The target was the hemerythrin HHE cation binding domain protein from Methylophaga.

Target sequence: MTDSKIKHSDAITFLKKEHREVEEAFAQYEELGPKAYVGKKKLADKICAELIVHTQLEEEIIYPAFLEKISGQKDLIDEAQVEHDGAKTLIEEIQQMQADEELFDAKVKVLSEYIEHHVEEEEKEMFPLMKKSSLDLLLLGEKLTERKQQLSRS

Starting minibinder sequence: SRKYFFKKMMDLYKLIKGKMTKEQFLKFWKYHFELLRIFRENKDPEIIKRKAEKVIKEVEELVKEVLQ

A model of the two together, with the target as the first chain:
Amino acid sequence: MTDSKIKHSDAITFLKKEHREVEEAFAQYEELGPKAYVGKKKLADKICAELIVHTQLEEEIIYPAFLEKISGQKDLIDEAQVEHDGAKTLIEEIQQMQADEELFDAKVKVLSEYIEHHVEEEEKEMFPLMKKSSLDLLLLGEKLTERKQQLSRS
Amino acid sequence: SRKYFFKKMMDLYKLIKGKMTKEQFLKFWKYHFELLRIFRENKDPEIIKRKAEKVIKEVEELVKEVLQ
């Protein structure tokens, strides 16, 4: 009973863990051979599905809470939202392609660079502001965990 | 401002997606990243507008090239 309540991470630890996982997945993609189309498609689809969930969690839970409690930082959230929109465009294209198509690898590479820039901005700018704020990071982590579980059951 | 320029950028992308060579595709996304950098590195709205408009003009030329 109490063990399950203690195991969830605060919001920042939760998001950093997901950032490391997606970075590892992109690194695994880069290790696939040039004609490993089945493995490439499978891994790319997994990355895309995980990024859709990750961005949805941030948009539904983190960004609104950030804007409510942290004043004068709307530009940071607007930047993050633009980055999410660009990534979603690439994700949708990758999901509709086969891995042997000419631009497939290029789209995955651009997506990986996009996510790298987004992650760097969040971890170096947004997360320190959240730590200094009145945000309840444990409560937000609980919300992230619960919502991610709901999205996985659909 | 920010949303305006990125919407315009992506509206231009819609005109040419699926029609670009690899080199043109990478060039478009280089401009997209440059636009992100302009907003991140500048605070003066007039400087942002001038630099962002220059990027948009370059993308409009890319669109003309792709569609010819």
């Amino acid at each position: 009973m109490t063990d399950s309540k203690i195991k969830h991470s605060d919001a920042i630890t939760f998001l950093k863990k997901e950032h490391r996982e997606v970075e590892e997945a992109f690194a695994q993609y880069e290790e696939l051979g040039p004609k490993a189309y089945v493995g490439k498609k499978k891994l790319a689809d997994k990355i895309c599905a995980e990024l859709i969930v990750h961005t949805q969690l941030e948009e539904e839970i983190i960004y609104p809470a950030f804007l409510e409690k942290i004043s004068g930082q709307k530009d940071l959230i607007d930047e993050a939202q633009v980055e999410h929109d660009g990534a979603k465009t690439l994700i949708e294209e990758i999901q509709q392609m086969q891995a042997d198509e000419e631009l497939f690898d290029a789209k995955v590479k651009v997506l990986s660079e996009y996510i790298e820039h987004h992650v760097e901005e969040e971890e170096k700018e947004m997360f320190p502001l959240m730590k200094k704020s009145s945000l309840d990071l444990l409560l937000l982590g609980e919300k992230l965990t619960e919502r991610k579980q709901q999205l996985s059951r659909s | 401002s920010r949303k305006y320029f990125f919407k315009k950028m992506m509206d231009l992308y819609k005109l040419i997606k699926g029609k670009m060579t690899k080199e043109q595709f990478l060039k478009f996304w280089k401009y997209h990243f440059e636009l992100l950098r302009i907003f991140r590195e500048n605070k003066d709205p007039e400087i942002i507008k001038r630099k962002a408009e220059k990027v948009i003009k370059e993308v409009e030329e890319l669109v003309k090239e792709v569609l010819q």

All structures were computer models, and the effects on binding were predicted from them rather than measured.

Trial 1 applied R2I+L36F+V59L to the starting binder. R2, in helix 1, lay against target D78, E79 and V82 and formed a salt bridge with E79; L36, in helix 2, touched target E83 and Y114; V59, in helix 3, had no stable target contact. The combination was predicted to benefit binding and became the parent sequence. I2 kept the packing without the salt bridge, while F36 additionally reached target V82 and H117. The larger ring probably filled this site better, although its effect was not isolated.

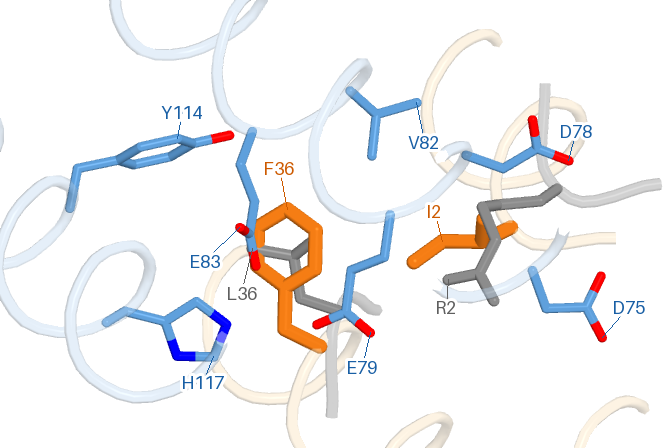
L36F and R2I near target D78, E79, V82, E83, Y114 and H117, with old side chains gray, new ones orange and target residues blue. Each close-up shows one of several predicted models, with close polar atoms joined by dashes; the text goes by what most predictions agree on, which may be fewer bonds.

Trial 2 introduced K3R+Y13R+R40G. K3 paired with target D78, Y13 hydrogen-bonded to target E93, and R40 bridged target E79, E83 and E121 while hydrogen-bonding to H117. Predicted engagement of the target waned sharply relative to the parent sequence. The variant could not be placed reliably. Glycine can neither complement the acidic cluster nor support a helix well, making R40G a plausible contributor.

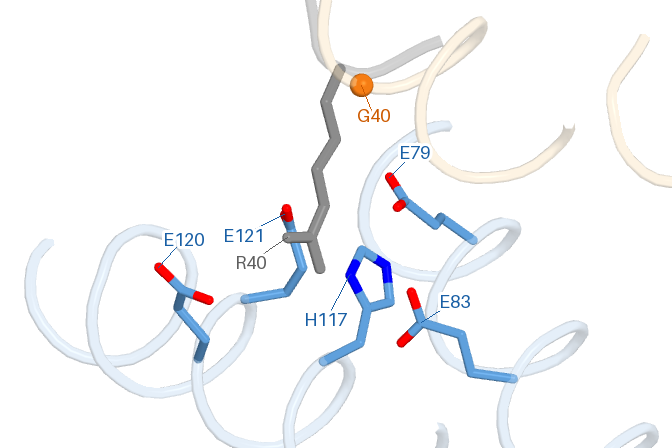
R40G beside target E79, E83, H117 and E121.

Trial 3 tested I2E+K17H+L26A. I2 rested on target D78, E79 and V82, loop residue K17 paired with target E93, and L26 grazed target A106 and V110. In silico, affinity declined steeply relative to the parent sequence. No dependable binding geometry emerged, but a glutamate beside target D78 and E79 may have been repelled.

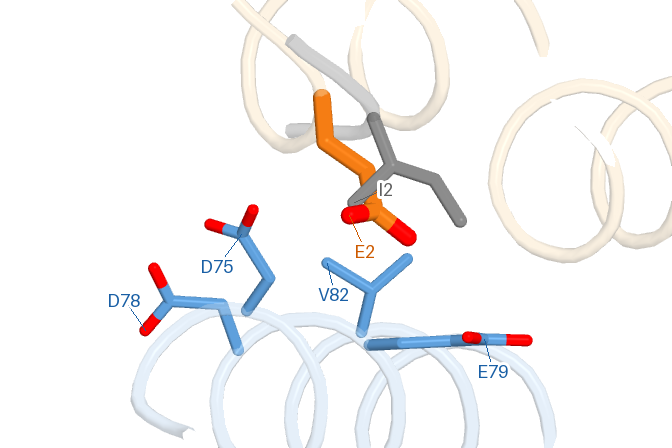
I2E beside target D75, D78, E79 and V82.

Trial 4 comprised M20E+K22A+L26E. Loop residue M20 brushed target L103, K22 lay against target L103 and A106, and L26 lightly touched target A106 and V110. Interaction with the target was predicted to be favoured, and the variant became the parent sequence. E20 settled against target L103, A22 made only marginal contact, and E26 formed a salt bridge with target K109. Binder F25 also gained target L90, and W29 gained target G86 and T89. The new charge pair and closer aromatic packing may have outweighed the losses, which included the bridge from R40 to target E83.

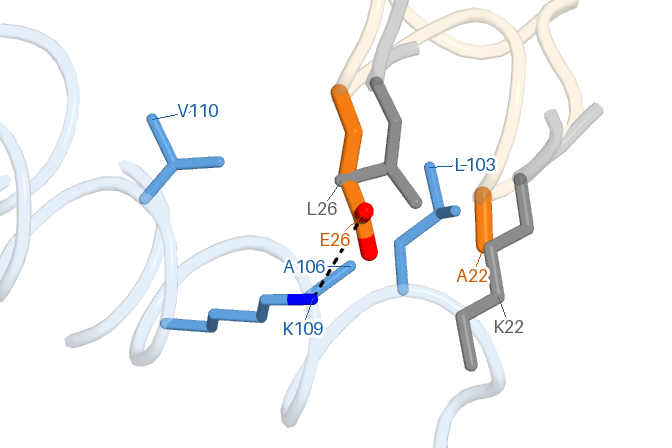
L26E and K22A near target L103, A106, K109 and V110.

Trial 5 examined F5Y+T21N+P45E. Loop residue T21 skimmed target L103, whereas F5 and P45 had no persistent target contact. The variant was expected to fall short of the parent sequence in binding. The new side chains added no contacts, while W29 lost target T89 and R40 lost its salt bridge to target E121, suggesting an indirect shift in how the binder sat.

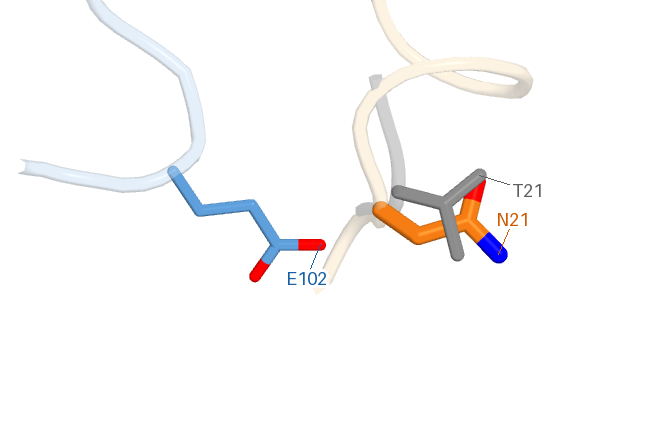
T21N near target E102.

Trial 6 combined T21N+I48V+E61K. T21 only grazed target L103, and I48 and E61, in helix 3, lay off the interface. Relative to the parent sequence, the replacements greatly weakened the modelled association. N21 brushed target E102 and L103, the bridge from E26 to target K109 disappeared, and W29 lost target G86 and T89. T21N, shared with trial 5, may have disturbed the loop before helix 2, but it was never tested alone.

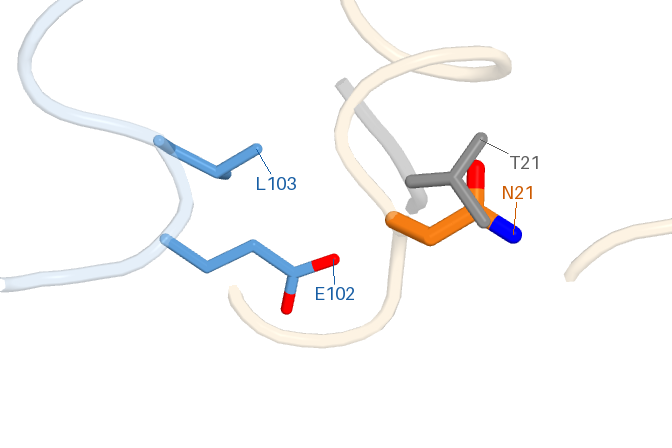
T21N near target E102 and L103.

Trial 7 introduced Y13D+E26D+R40Q. Y13 hydrogen-bonded to target E93, E26 paired with target K109, and R40 bridged target E79 and E121. The set was predicted to be strongly detrimental to binding relative to the parent sequence. D13 put a negative charge near target E93, the shorter D26 no longer reached target K109, and Q40 hydrogen-bonded to target H117 and E121 without forming salt bridges. Poorer charge complementarity was the likely cause.

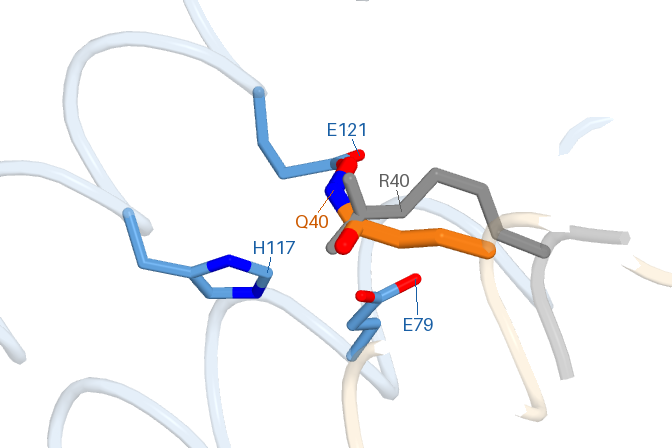
R40Q beside target E79, H117 and E121.

Trial 8 tested Q24E+Y31F+V55L+K64E, at positions in helices 2 and 3 that made no lasting contact with the target. Predicted engagement intensified, and this variant became the parent sequence. The new residues also stayed off the interface, but E26 gained packing against target A106 and R40 recovered its bridge to target E83. Altered helix packing or overall charge may have helped; direct contacts at the replaced positions offered no explanation.

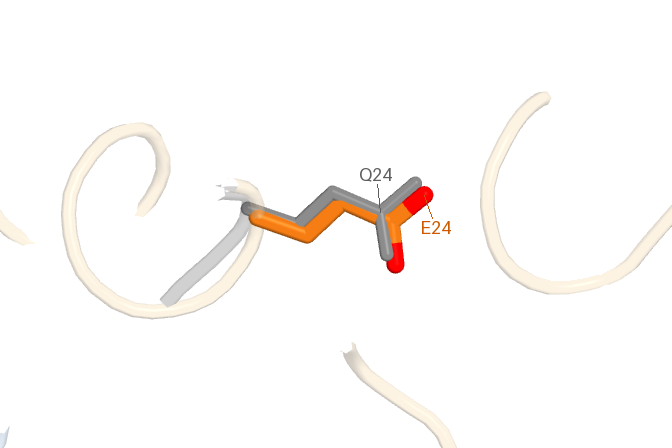
Q24E, with no target residue close enough to be drawn.

Trial 9 examined Y13N+K17I+F36Y. Y13 and K17 both engaged target E93, and F36 sat against target V82, E83, Y114 and H117. Computed affinity fell far below that of the parent sequence. Y36 added contact with target E79 and a hydrogen bond to Y114, but N13 lost contact, I17 only grazed target E93, and R40 lost its bridge to target E83. The polar losses probably outweighed anything the tyrosine offered.

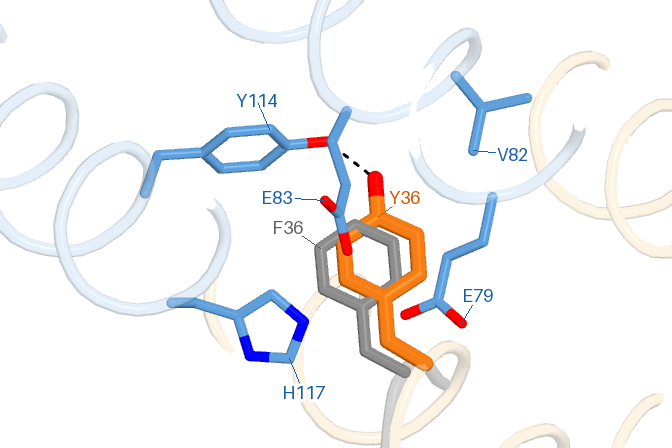
F36Y among target E79, V82, E83, Y114 and H117.

Trial 10 comprised I2K+F25Y+W29F+F36L. I2 touched target D78 and E79; F25 contacted target L90, A106, K107 and V110; W29 spanned target G86, T89, L90, V110 and Y114; and F36 covered the site around target V82 and H117. Interaction was predicted to be heavily disfavoured compared with the parent sequence. The binding geometry was too uncertain to assign contacts. Shrinking two aromatic side chains and making another more polar plausibly eroded the hydrophobic centre of the interface.

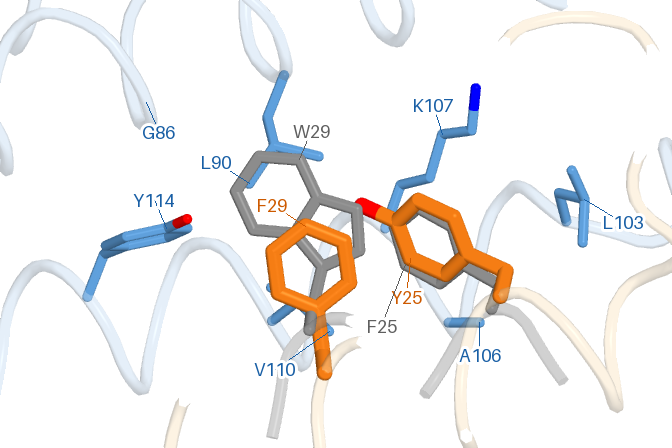
F25Y and W29F near target G86, L90, A106, K107, V110 and Y114.

Trial 11 applied I2M+A22E+F36R. I2 lay on target D78 and E79, A22 skimmed target E102, L103 and A106, and F36 contacted target V82, E83, Y114 and H117. The variant was expected to fall far short of the parent sequence in binding. M2 shifted to target E79 and V82, and E22 rested on target L103 and A106. R36 bridged target E83 and E121 but left V82 and Y114, while binder K3 lost target D78. The new salt bridges apparently could not make up for these losses.

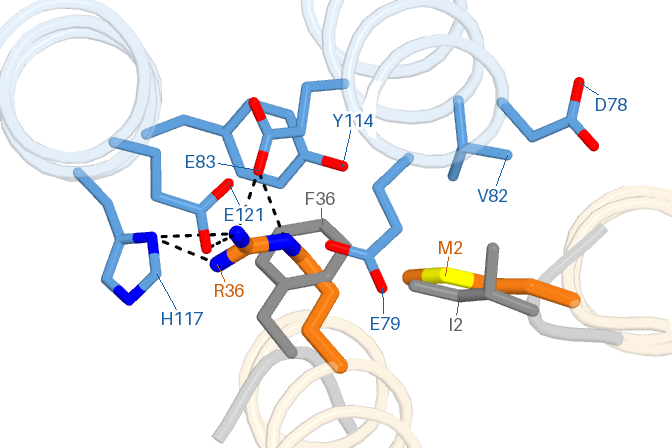
F36R and I2M near target D78, E79, V82, E83, Y114, H117 and E121.

Trial 12 introduced M10T+Y13R+F25D. M10 touched target T89, Y13 bonded to target E93, and F25 occupied the patch around target L90 and V110. Relative to the parent sequence, the replacements severely weakened the predicted association. No trustworthy complex was obtained. Burying an aspartate against this largely nonpolar patch would probably have been costly.

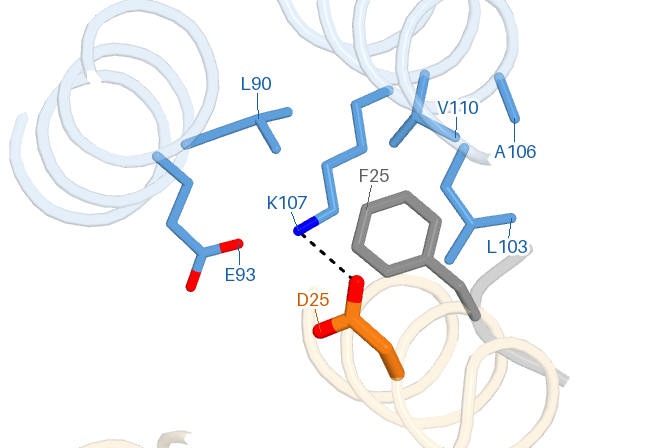
F25D near target L90, A106, K107 and V110.

Trial 13 tested M10D+Y13L+F25L at the same positions, which faced target T89, E93 and the L90 patch, respectively. These replacements were likely to be highly detrimental to binding relative to the parent sequence, according to the prediction. D10 and L13 made no stable contacts, and L25 kept target A106 and K107 but lost L90 and V110. Leucine seemed too small to span the patch, compounding the losses along helix 1.

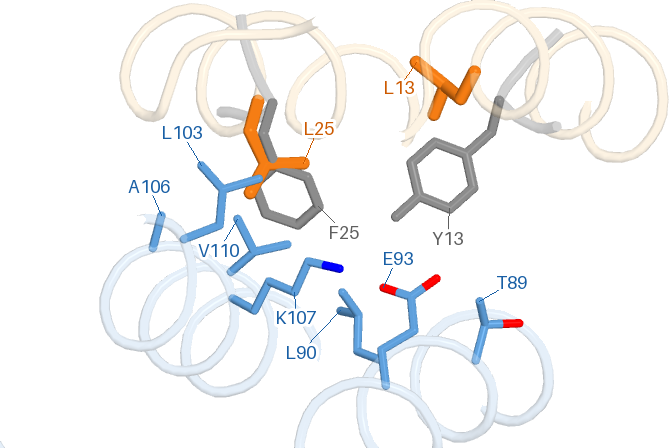
F25L and Y13L near target T89, L90, E93, A106, K107 and V110.

Trial 14 combined E20L+E26L+F36L+I47V. E20 touched target L103, E26 engaged target A106 and K109, F36 contacted target V82, E83, Y114 and H117, and I47 lay off the interface. Modelled engagement waned greatly compared with the parent sequence. L20 merely brushed target L103, L26 kept only target A106, and L36 kept only target E83. Losing both the salt bridge and the ring's broad packing probably contributed.

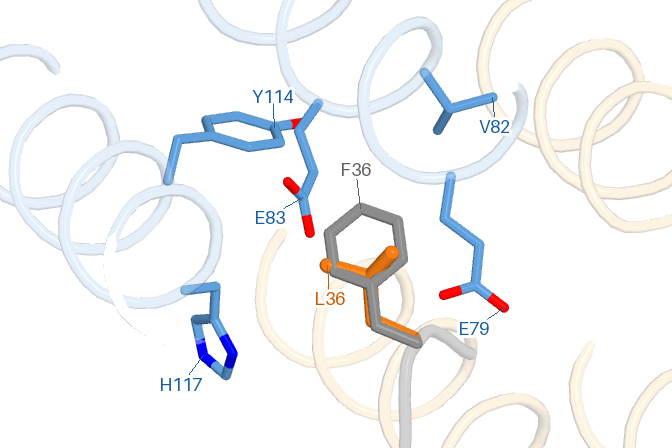
F36L beside target V82, E83, Y114 and H117.

Trial 15 examined I2H+F33W+R40Y. I2 touched target D78 and E79, F33 lay against target E113 and Y114, and R40 engaged target E79, E83, H117 and E121. In silico, affinity dropped far below that of the parent sequence. The binder's placement was unresolved. Tyrosine lacks the charge that suited the acidic cluster, and the bulkier W33 may also have fitted poorly.

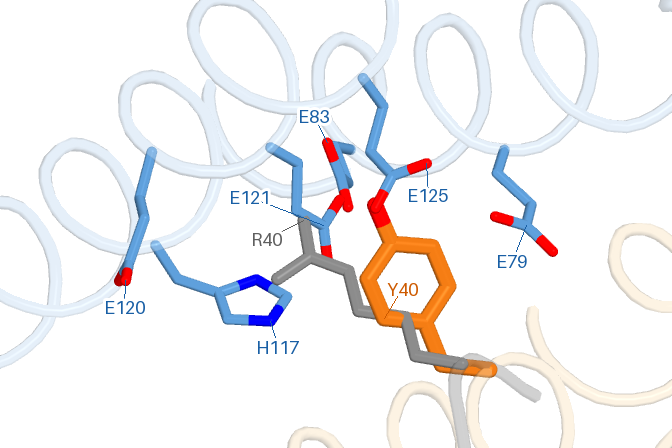
R40Y near target E79, E83, H117 and E121.

Trial 16 comprised K3F+F25Y+F36T. K3 paired with target D78 close to the like-charged K74, F25 contacted target L90, A106, K107 and V110, and F36 reached from target V82 to H117. Interaction was predicted to be strongly disfavoured relative to the parent sequence. F3 traded the salt bridge for packing against target D78, Q81 and V82, Y25 lost target A106, and T36 only grazed target V82 and E83. The small threonine probably left its site underfilled, adding to the other losses.

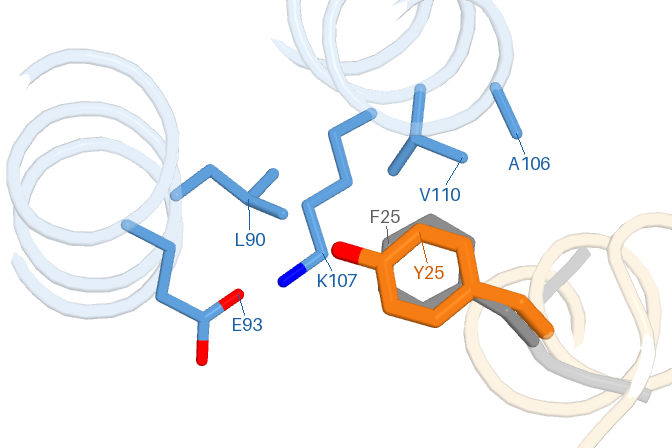
F25Y near target L90, E93, A106, K107 and V110.

Trial 17 applied K17S+E26L+F36L. K17 and E26 paired with target E93 and K109, respectively, and F36 lay against target V82, E83, Y114 and H117. The variant was expected to fall short of the parent sequence in binding. Both salt bridges vanished, and L36 retained only target E83. The decline was milder than in trial 14, which shared E26L+F36L, suggesting that the accompanying replacements also mattered.

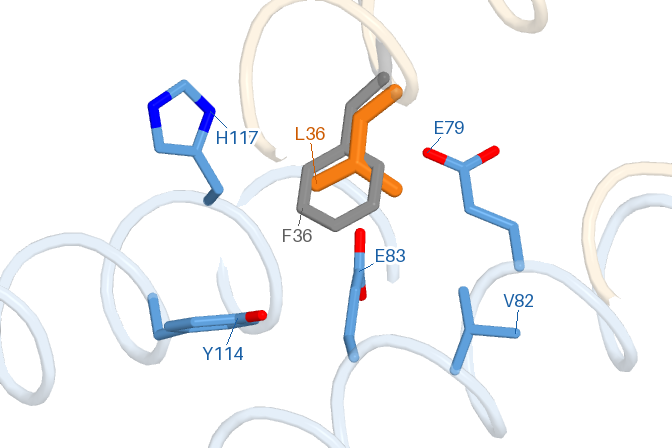
F36L among target E79, V82, E83, Y114 and H117.

Trial 18 introduced Y13R+K17Y+E26M+F36Y. Y13 and K17 engaged target E93, E26 touched target A106 and bridged K109, and F36 contacted target V82, E83, Y114 and H117. Relative to the parent sequence, the replacements greatly weakened the computed association. R13 paired with target E93 but approached the positive K107, Y17 rested on target E93, M26 lay on target A106 and V110, and Y36 exchanged target H117 for E79. Repulsion and the missing bridge to target K109 may both have contributed.

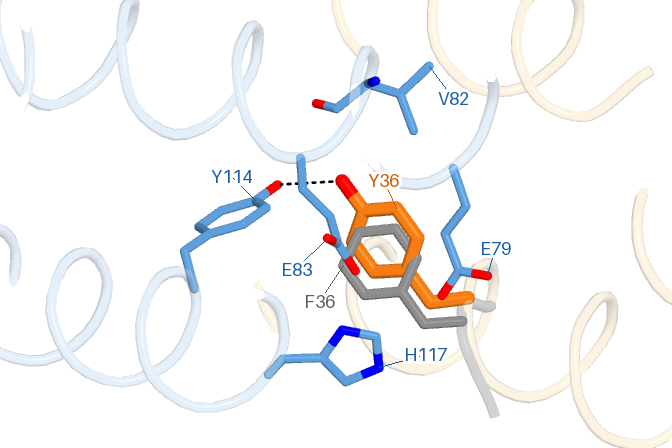
F36Y beside target E79, V82, E83, Y114 and H117.

The best design overall was the trial 8 variant, which carried the replacements of trials 1, 4 and 8. It was predicted to bind far better than the starting design, and its interface was modelled with confidence.

Final sequence: SIKYFFKKMMDLYKLIKGKETAEEFEKFWKFHFELFRIFRENKDPEIIKRKAEKLIKELEELVEEVLQ

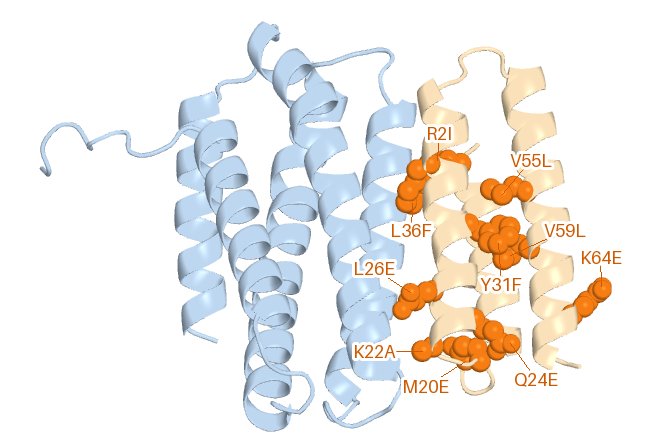
The whole final complex, with the target pale blue, the binder pale orange and side chains that differ from the start as orange spheres.

The predictions favoured an aromatic face on binder helix 2, although replacements always came in groups and individual roles remained inferences. F25 covered target L90, A106, K107 and V110; W29 spanned target G86, T89, L90, V110 and Y114; H32 and F33 met target Y114; and F36 fitted among target V82, E83, Y114 and H117. Around this face, the models favoured complementary polar groups: arginine at 40 for target E79, E83 and E121, glutamate at 26 for target K109, lysine at 3 for target D78, and tyrosine at 13 with lysine at 17 for target E93. Binder I2, F6 and M10 supplied nonpolar packing along helix 1. The predictions argued against combinations that replaced phenylalanine at 25 or 36 with smaller, charged or hydroxyl-bearing residues, replaced Y13, removed the charge at 40, shortened or neutralised E26, or placed acidic side chains beside the target's own carboxylates.